# Tuning a minibinder against a bacterial PPC domain-containing protein

Target sequence: MYKKTKEGIIIGRIGYGEDLLTALLQVAKKENITLAKVEAIGALQRATIFYYHQDIKKYESVRFHEPMEIISLLGNISIKDGEPMVHAHVSLGNSKGELFGGHLASESIVFACEFMIFPLSGVSLERRLDDKTGLFLWDIK

Starting minibinder: NKKEIEKELKRIEKQMESVEKQLMSLRIQRLEAKDDLREVKDPNSPEHKALKAKIKILSKKIAKASRKLDPLFERYDELKKRLQ

Co-folded model of the target and the binder:
């Protein structure tokens, strides 16, 4: 559930038990977002993040089977292969205040989450495979 | 034996990826149905009843698919530890 400011900023909450990444993607699709900044804070019931092993160019998942604070979610929304993609990184805090971080993955289940999305216009960006890194990065010329 | 573990890890990764794609699709459908339900004014209407039933069915499908991930995650973590 979300509202739009007169400036076009999207402000909302992600429902209890929803998948954080999927819910943000659904907002992007519904609002026809092609480029935006995204931020969020809150808490997860459980979390999954990715770490990218640069030497072998592969992601590895790291899972937390415990409640985690969303200290920060920072990311962007852009087009990959003709569809919106949410690319976000998170900092997560446990009950001892230890911090863990990485690339947000599906199977991160919300307890409470407040988000803001800042749509951008006047620029068109798509992601393209970068051979050097093995990642799909913004094609900026 | 290290190569056999790596082969099994790749098999599990493909299984997890398949289930995660299914979950994303189902979760989007449920979010859309919840949005549609919020727009229905009469809670006794056929539309309201149909949307509640759809959300219930989708939630059951999501729970079933999510349960497939737990043993895959556990097996994956176990095998990764053996490579260390």

None of these binders has been made or assayed, so every structure and binding effect is a prediction.

## Variant 1

Problem: In the binder's first helix, R27 forms salt bridges with target D19 and E107, and D35 bonds with target Q26 and K30. Second-helix L69 packs against target E107. What do R27H, D35Y and L69T do together?

Solution: Predicted affinity decreases. H27 and Y35 keep only packing contacts, while T69 hydrogen-bonds to target R63. Lost charge pairs may be responsible. The starting design remains the parent sequence.

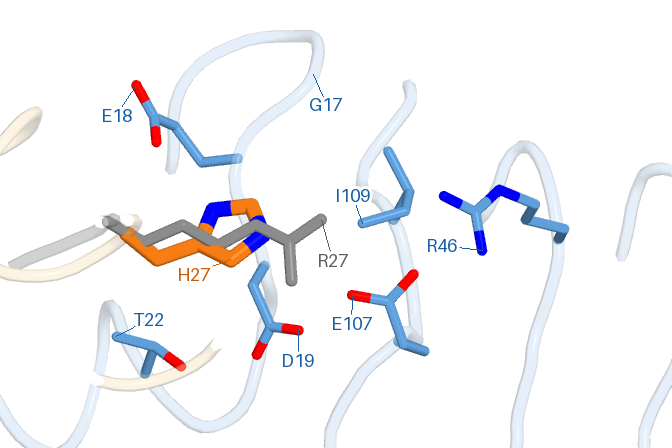
R27H near target D19 and E107, with the old side chain gray, the new one orange and target residues blue. Dashes in these pictures mark polar contacts in a single prediction; the text counts only contacts that most of the models share.

## Variant 2

Problem: Binder E32 grazes target Q26, while L69 and F73 rest against target E107 and R63, respectively. How do E32K, L69F and F73G fare?

Solution: The trio is predicted to be tolerated, without gain, and is not kept. K32 packs against target Q26 and F69 against E107, perhaps offsetting the contact that glycine gives up.

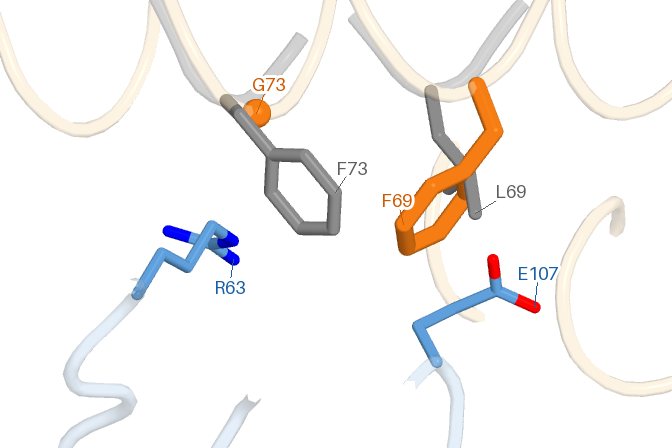
L69F and F73G beside target R63 and E107.

## Variant 3

Problem: Binder L23 skims target E107, R27 pairs with target D19 and E107, and K80 with target E60. What follows from L23I, R27Y and K80E?

Solution: They are expected to hurt badly. Y27 packs and hydrogen-bonds, I23 stays peripheral, and E80 loses its partner. Removing two positive charges facing acidic residues is a plausible cause.

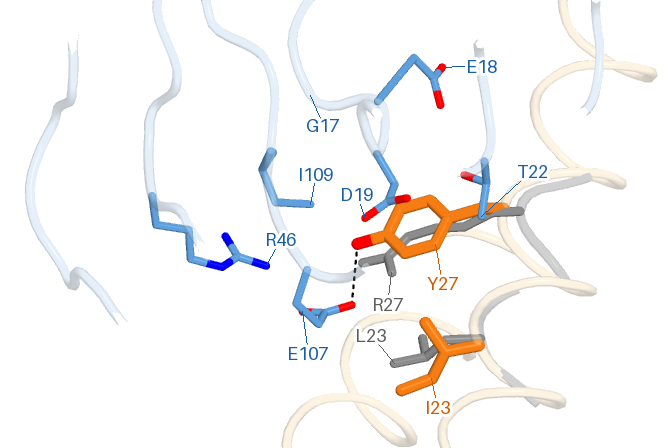
R27Y and L23I near target D19, T22, E107 and I109.

## Variant 4

Problem: Binder L23 lies at the interface's edge, R30 pairs with target E18, and D77 with target R63. What about L23R, R30Y and D77R?

Solution: Predicted affinity decreases sharply, and no reliable binding mode emerges. Two salt bridges are forfeited and R77 might repel target R63, but the individual effects cannot be separated.

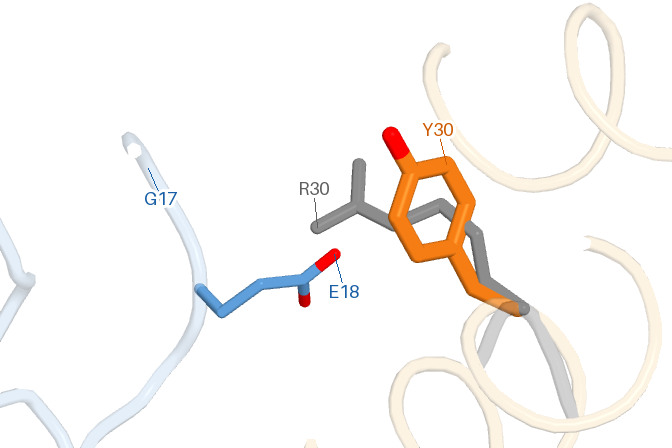
R30Y, overlaid on the parent's pose, beside target G17 and E18.

## Variant 5

Problem: Binder F73 packs against target R63. Does adding a hydroxyl through F73Y matter?

Solution: The mutation is predicted to be advantageous and joins the parent sequence. Y73 retains the packing, while binder E32 and R38 gain contacts with target Q26 and M1. The benefit may be indirect.

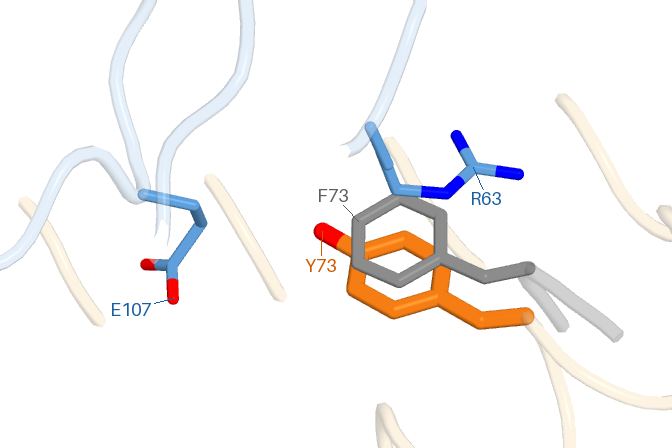
F73Y with target R63 and E107.

## Variant 6

Problem: Binder E13, early in the first helix, only brushes target K58. What does E13I do?

Solution: Predicted affinity increases, and I13 is carried forward. It has no lasting target contact, but binder M24 now packs against target T22, and Y76 hydrogen-bonds to the backbone of target S61. The helices may settle differently.

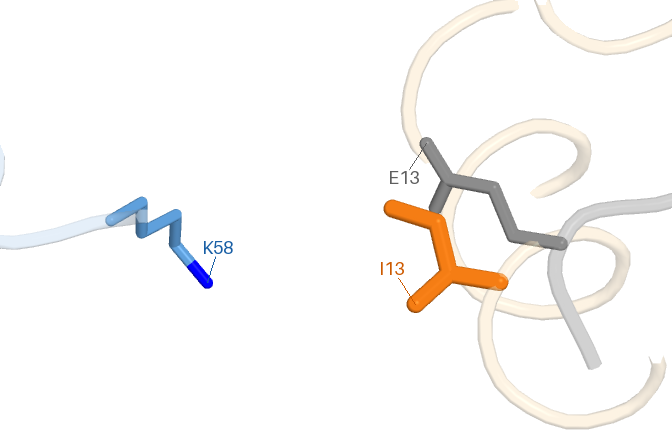
E13I near target K58.

## Variant 7

Problem: Binder Y73 packs against target R63 and now also shares a backbone hydrogen bond with it. How does the larger ring of Y73W fare?

Solution: It is expected to hurt. W73 reaches target R46, R63 and H65, but the hydrogen bond disappears, as do binder D35's bonds to target Q26 and K30. The bulk probably shifts the binder.

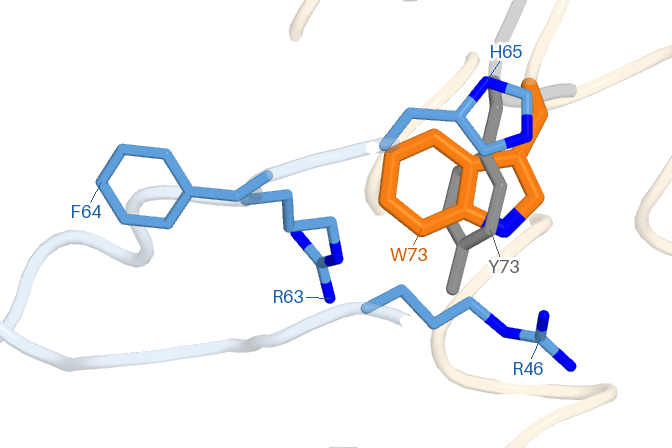
Y73W near target R46, R63 and H65, with the old binder overlaid on the new pose.

## Variant 8

Problem: Binder L23 makes only glancing contact with target E107. What is the effect of L23Y?

Solution: The mutation is predicted to be damaging. Y23 hydrogen-bonds to target D19 and E107, but binder R27 loses its bridge to E107 and L31 leaves target T22. The new ring seems to displace more useful interactions.

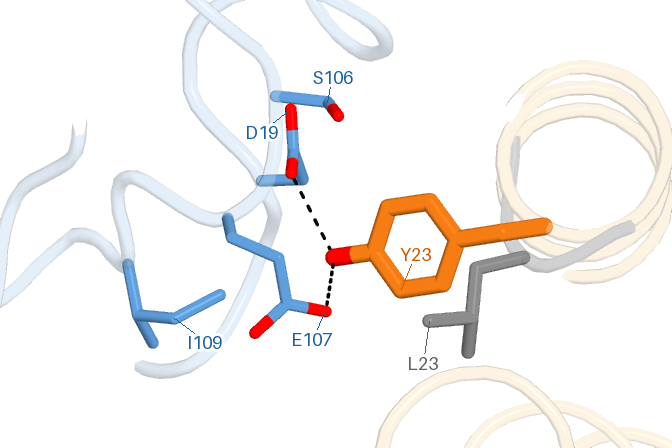
L23Y among target D19, S106, E107 and I109.

## Variant 9

Problem: Binder E32 grazes target Q26, D77 pairs with target R63, and K80 leans on target E60. What do E32D, D77L and K80R do?

Solution: Predicted affinity decreases steeply. D32 bonds to target Q26 and R80 to E60, but L77 has no partner and binder Y76 leaves target S61. Those losses may outweigh the gains.

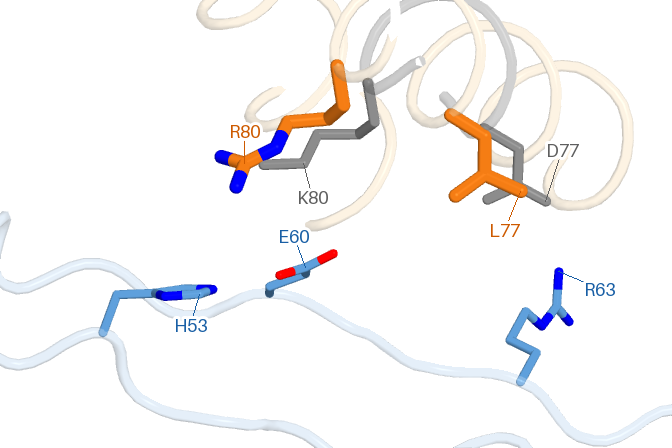
K80R and D77L near target H53, E60 and R63.

## Variant 10

Problem: Binder L69 lies against target E107. How does the polar replacement L69Q compare?

Solution: It is expected to hurt. Q69 still touches target E107, but binder M24 and Y76 lose target T22 and S61. A nonpolar side chain may seat the helix better.

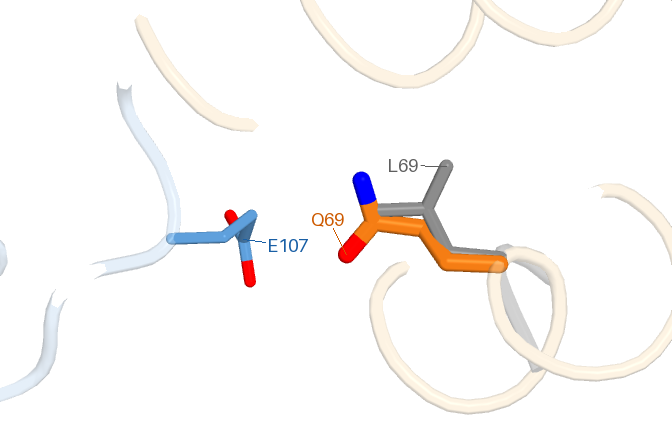
L69Q beside target E107.

## Variant 11

Problem: Binder R38, late in the first helix, packs against target M1. What happens with R38I?

Solution: Predicted affinity is essentially unchanged, and R38 stays. I38 makes no persistent contact, suggesting that target M1 contributes little.

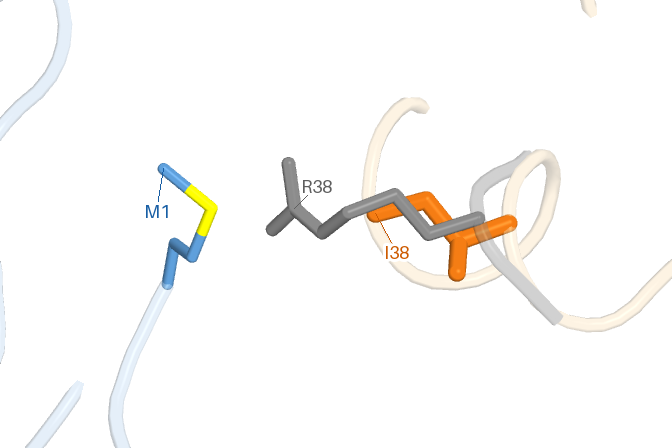
R38I near target M1.

## Variant 12

Problem: Binder E20 skims target S106, R30 pairs with target E18, and Y76 hydrogen-bonds to the backbone of target S61. What comes of E20N, R30Y and Y76F?

Solution: The set is predicted to be severely damaging, leaving no dependable bound structure. Phenylalanine lacks the bonding hydroxyl, and R30Y again removes a charge pair; either could matter.

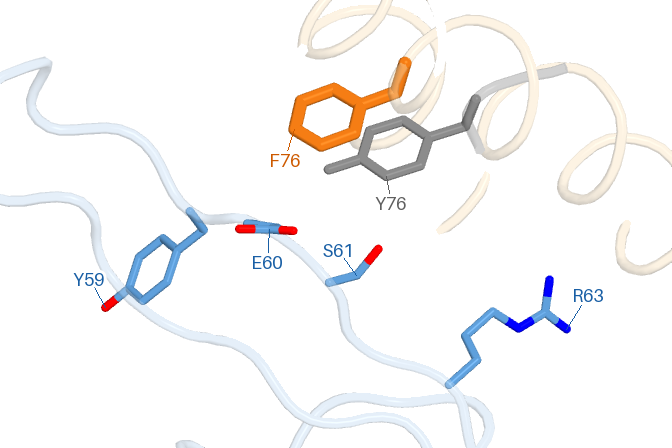
Y76F near target Y59, E60, S61 and R63.

## Variant 13

Problem: Binder K10 and S66 have no regular target partners, while Y73 sits against target R63. What do K10D, S66R and Y73F do?

Solution: They are expected to help, and all enter the parent sequence. D10 forms a salt bridge with target K58, and R66 with target E107 despite nearby target R46. F73 keeps the R63 contacts. The new charge pairs plausibly contribute, though neither is tried alone.

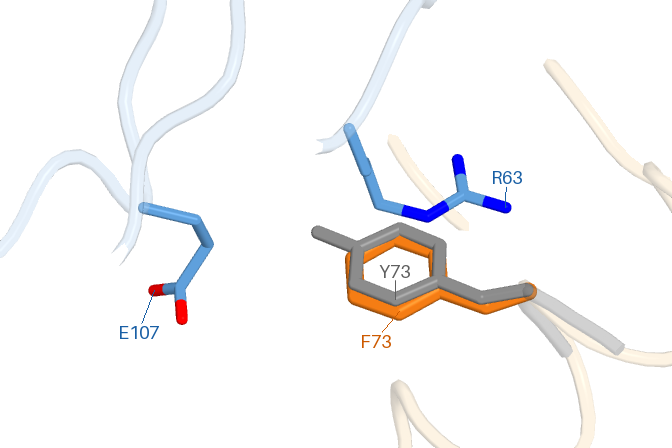
Y73F with target R63 and E107.

## Variant 14

Problem: Binder L69 packs against acidic target E107. How does L69R fare?

Solution: Predicted affinity decreases, although R69 adds a salt bridge to target E107. The contacts do not explain this, but glutamine's result also suggests a preference for nonpolar residues here.

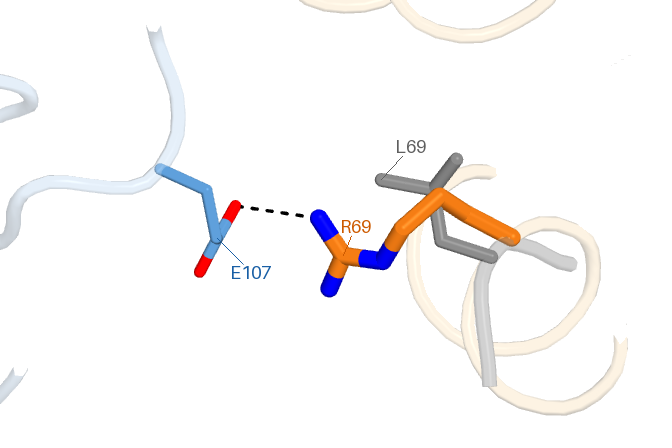
L69R beside target E107.

## Variant 15

Problem: Binder E20 brushes target S106, R27 bridges target D19 and E107, and F73 contacts target R63. What about E20L, R27H and F73Y?

Solution: The combination is predicted to be damaging. L20 stays peripheral, Y73 lacks the backbone hydrogen bond, and H27 packs without salt bridges. Since tyrosine helped earlier, losing R27 is a likelier cause.

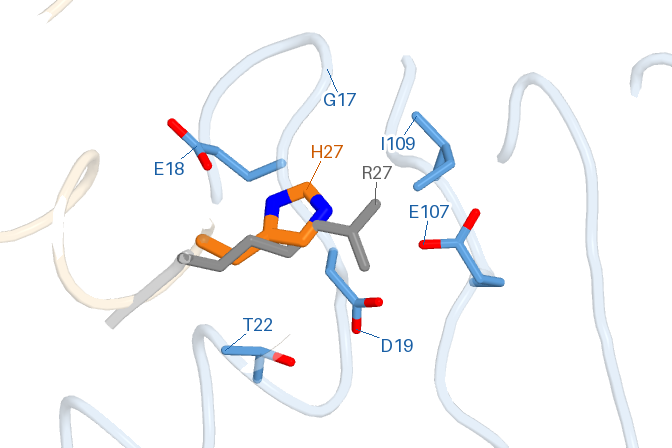
R27H near target D19, T22 and E107.

## Variant 16

Problem: Binder E20 hardly reaches target S106. What does E20N do alone?

Solution: It is predicted to be tolerated, with no clear gain, and is not adopted. N20 hydrogen-bonds to target S106 while binder F73 loses its hydrogen bond to target R63, perhaps an even trade.

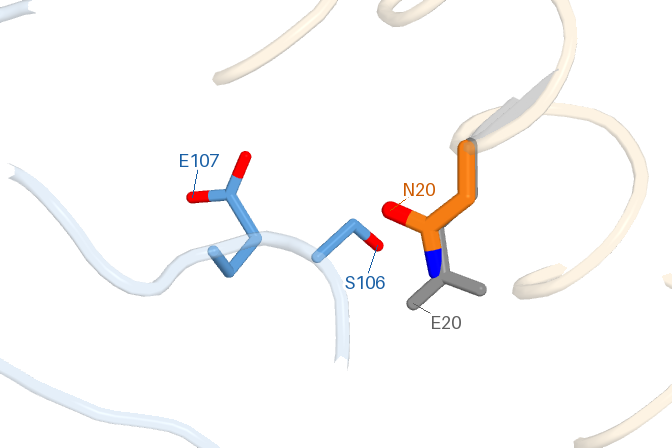
E20N near target S106 and E107.

## What this target wants

The best design is variant 13, which differs from the start by K10D, E13I and S66R. Its predicted affinity is much higher, and its interface is modelled with confidence.

Final sequence: NKKEIEKELDRIIKQMESVEKQLMSLRIQRLEAKDDLREVKDPNSPEHKALKAKIKILSKKIAKARRKLDPLFERYDELKKRLQ

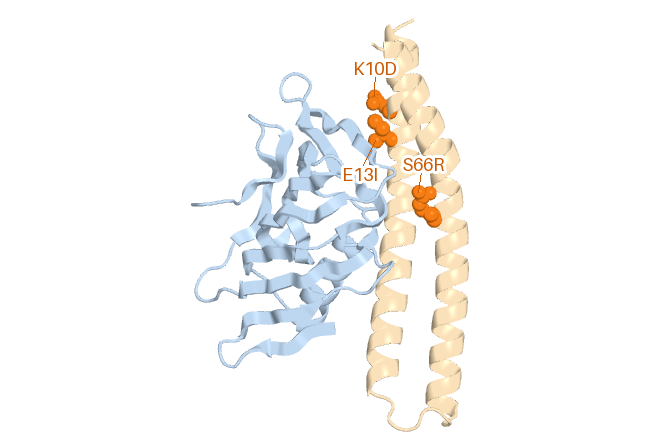
The final complex, with the target pale blue, the binder pale orange and side chains that differ from the start as orange spheres.

The predictions favor matched charges around a nonpolar patch. Binder R27, R30, K34 and R66 serve target E18, D19 and E107, while binder D10, D35 and D77 meet target K58, K30 and R63. Between them, binder M24, I28 and L31 cover the target helix from T22 to Q26. Every variant replacing R27, R30 or D77 fares worse, though always alongside other mutations.

On the second helix, the models favor a nonpolar residue at 69, phenylalanine or tyrosine at 73, and tyrosine at 76 to reach the target backbone. Isoleucine at 13 is preferred to glutamate, while positions 20 and 38 allow some change. The predictions argue against tryptophan at 73, tyrosine at 23, and glutamine or arginine at 69: an added contact does not guarantee a better design.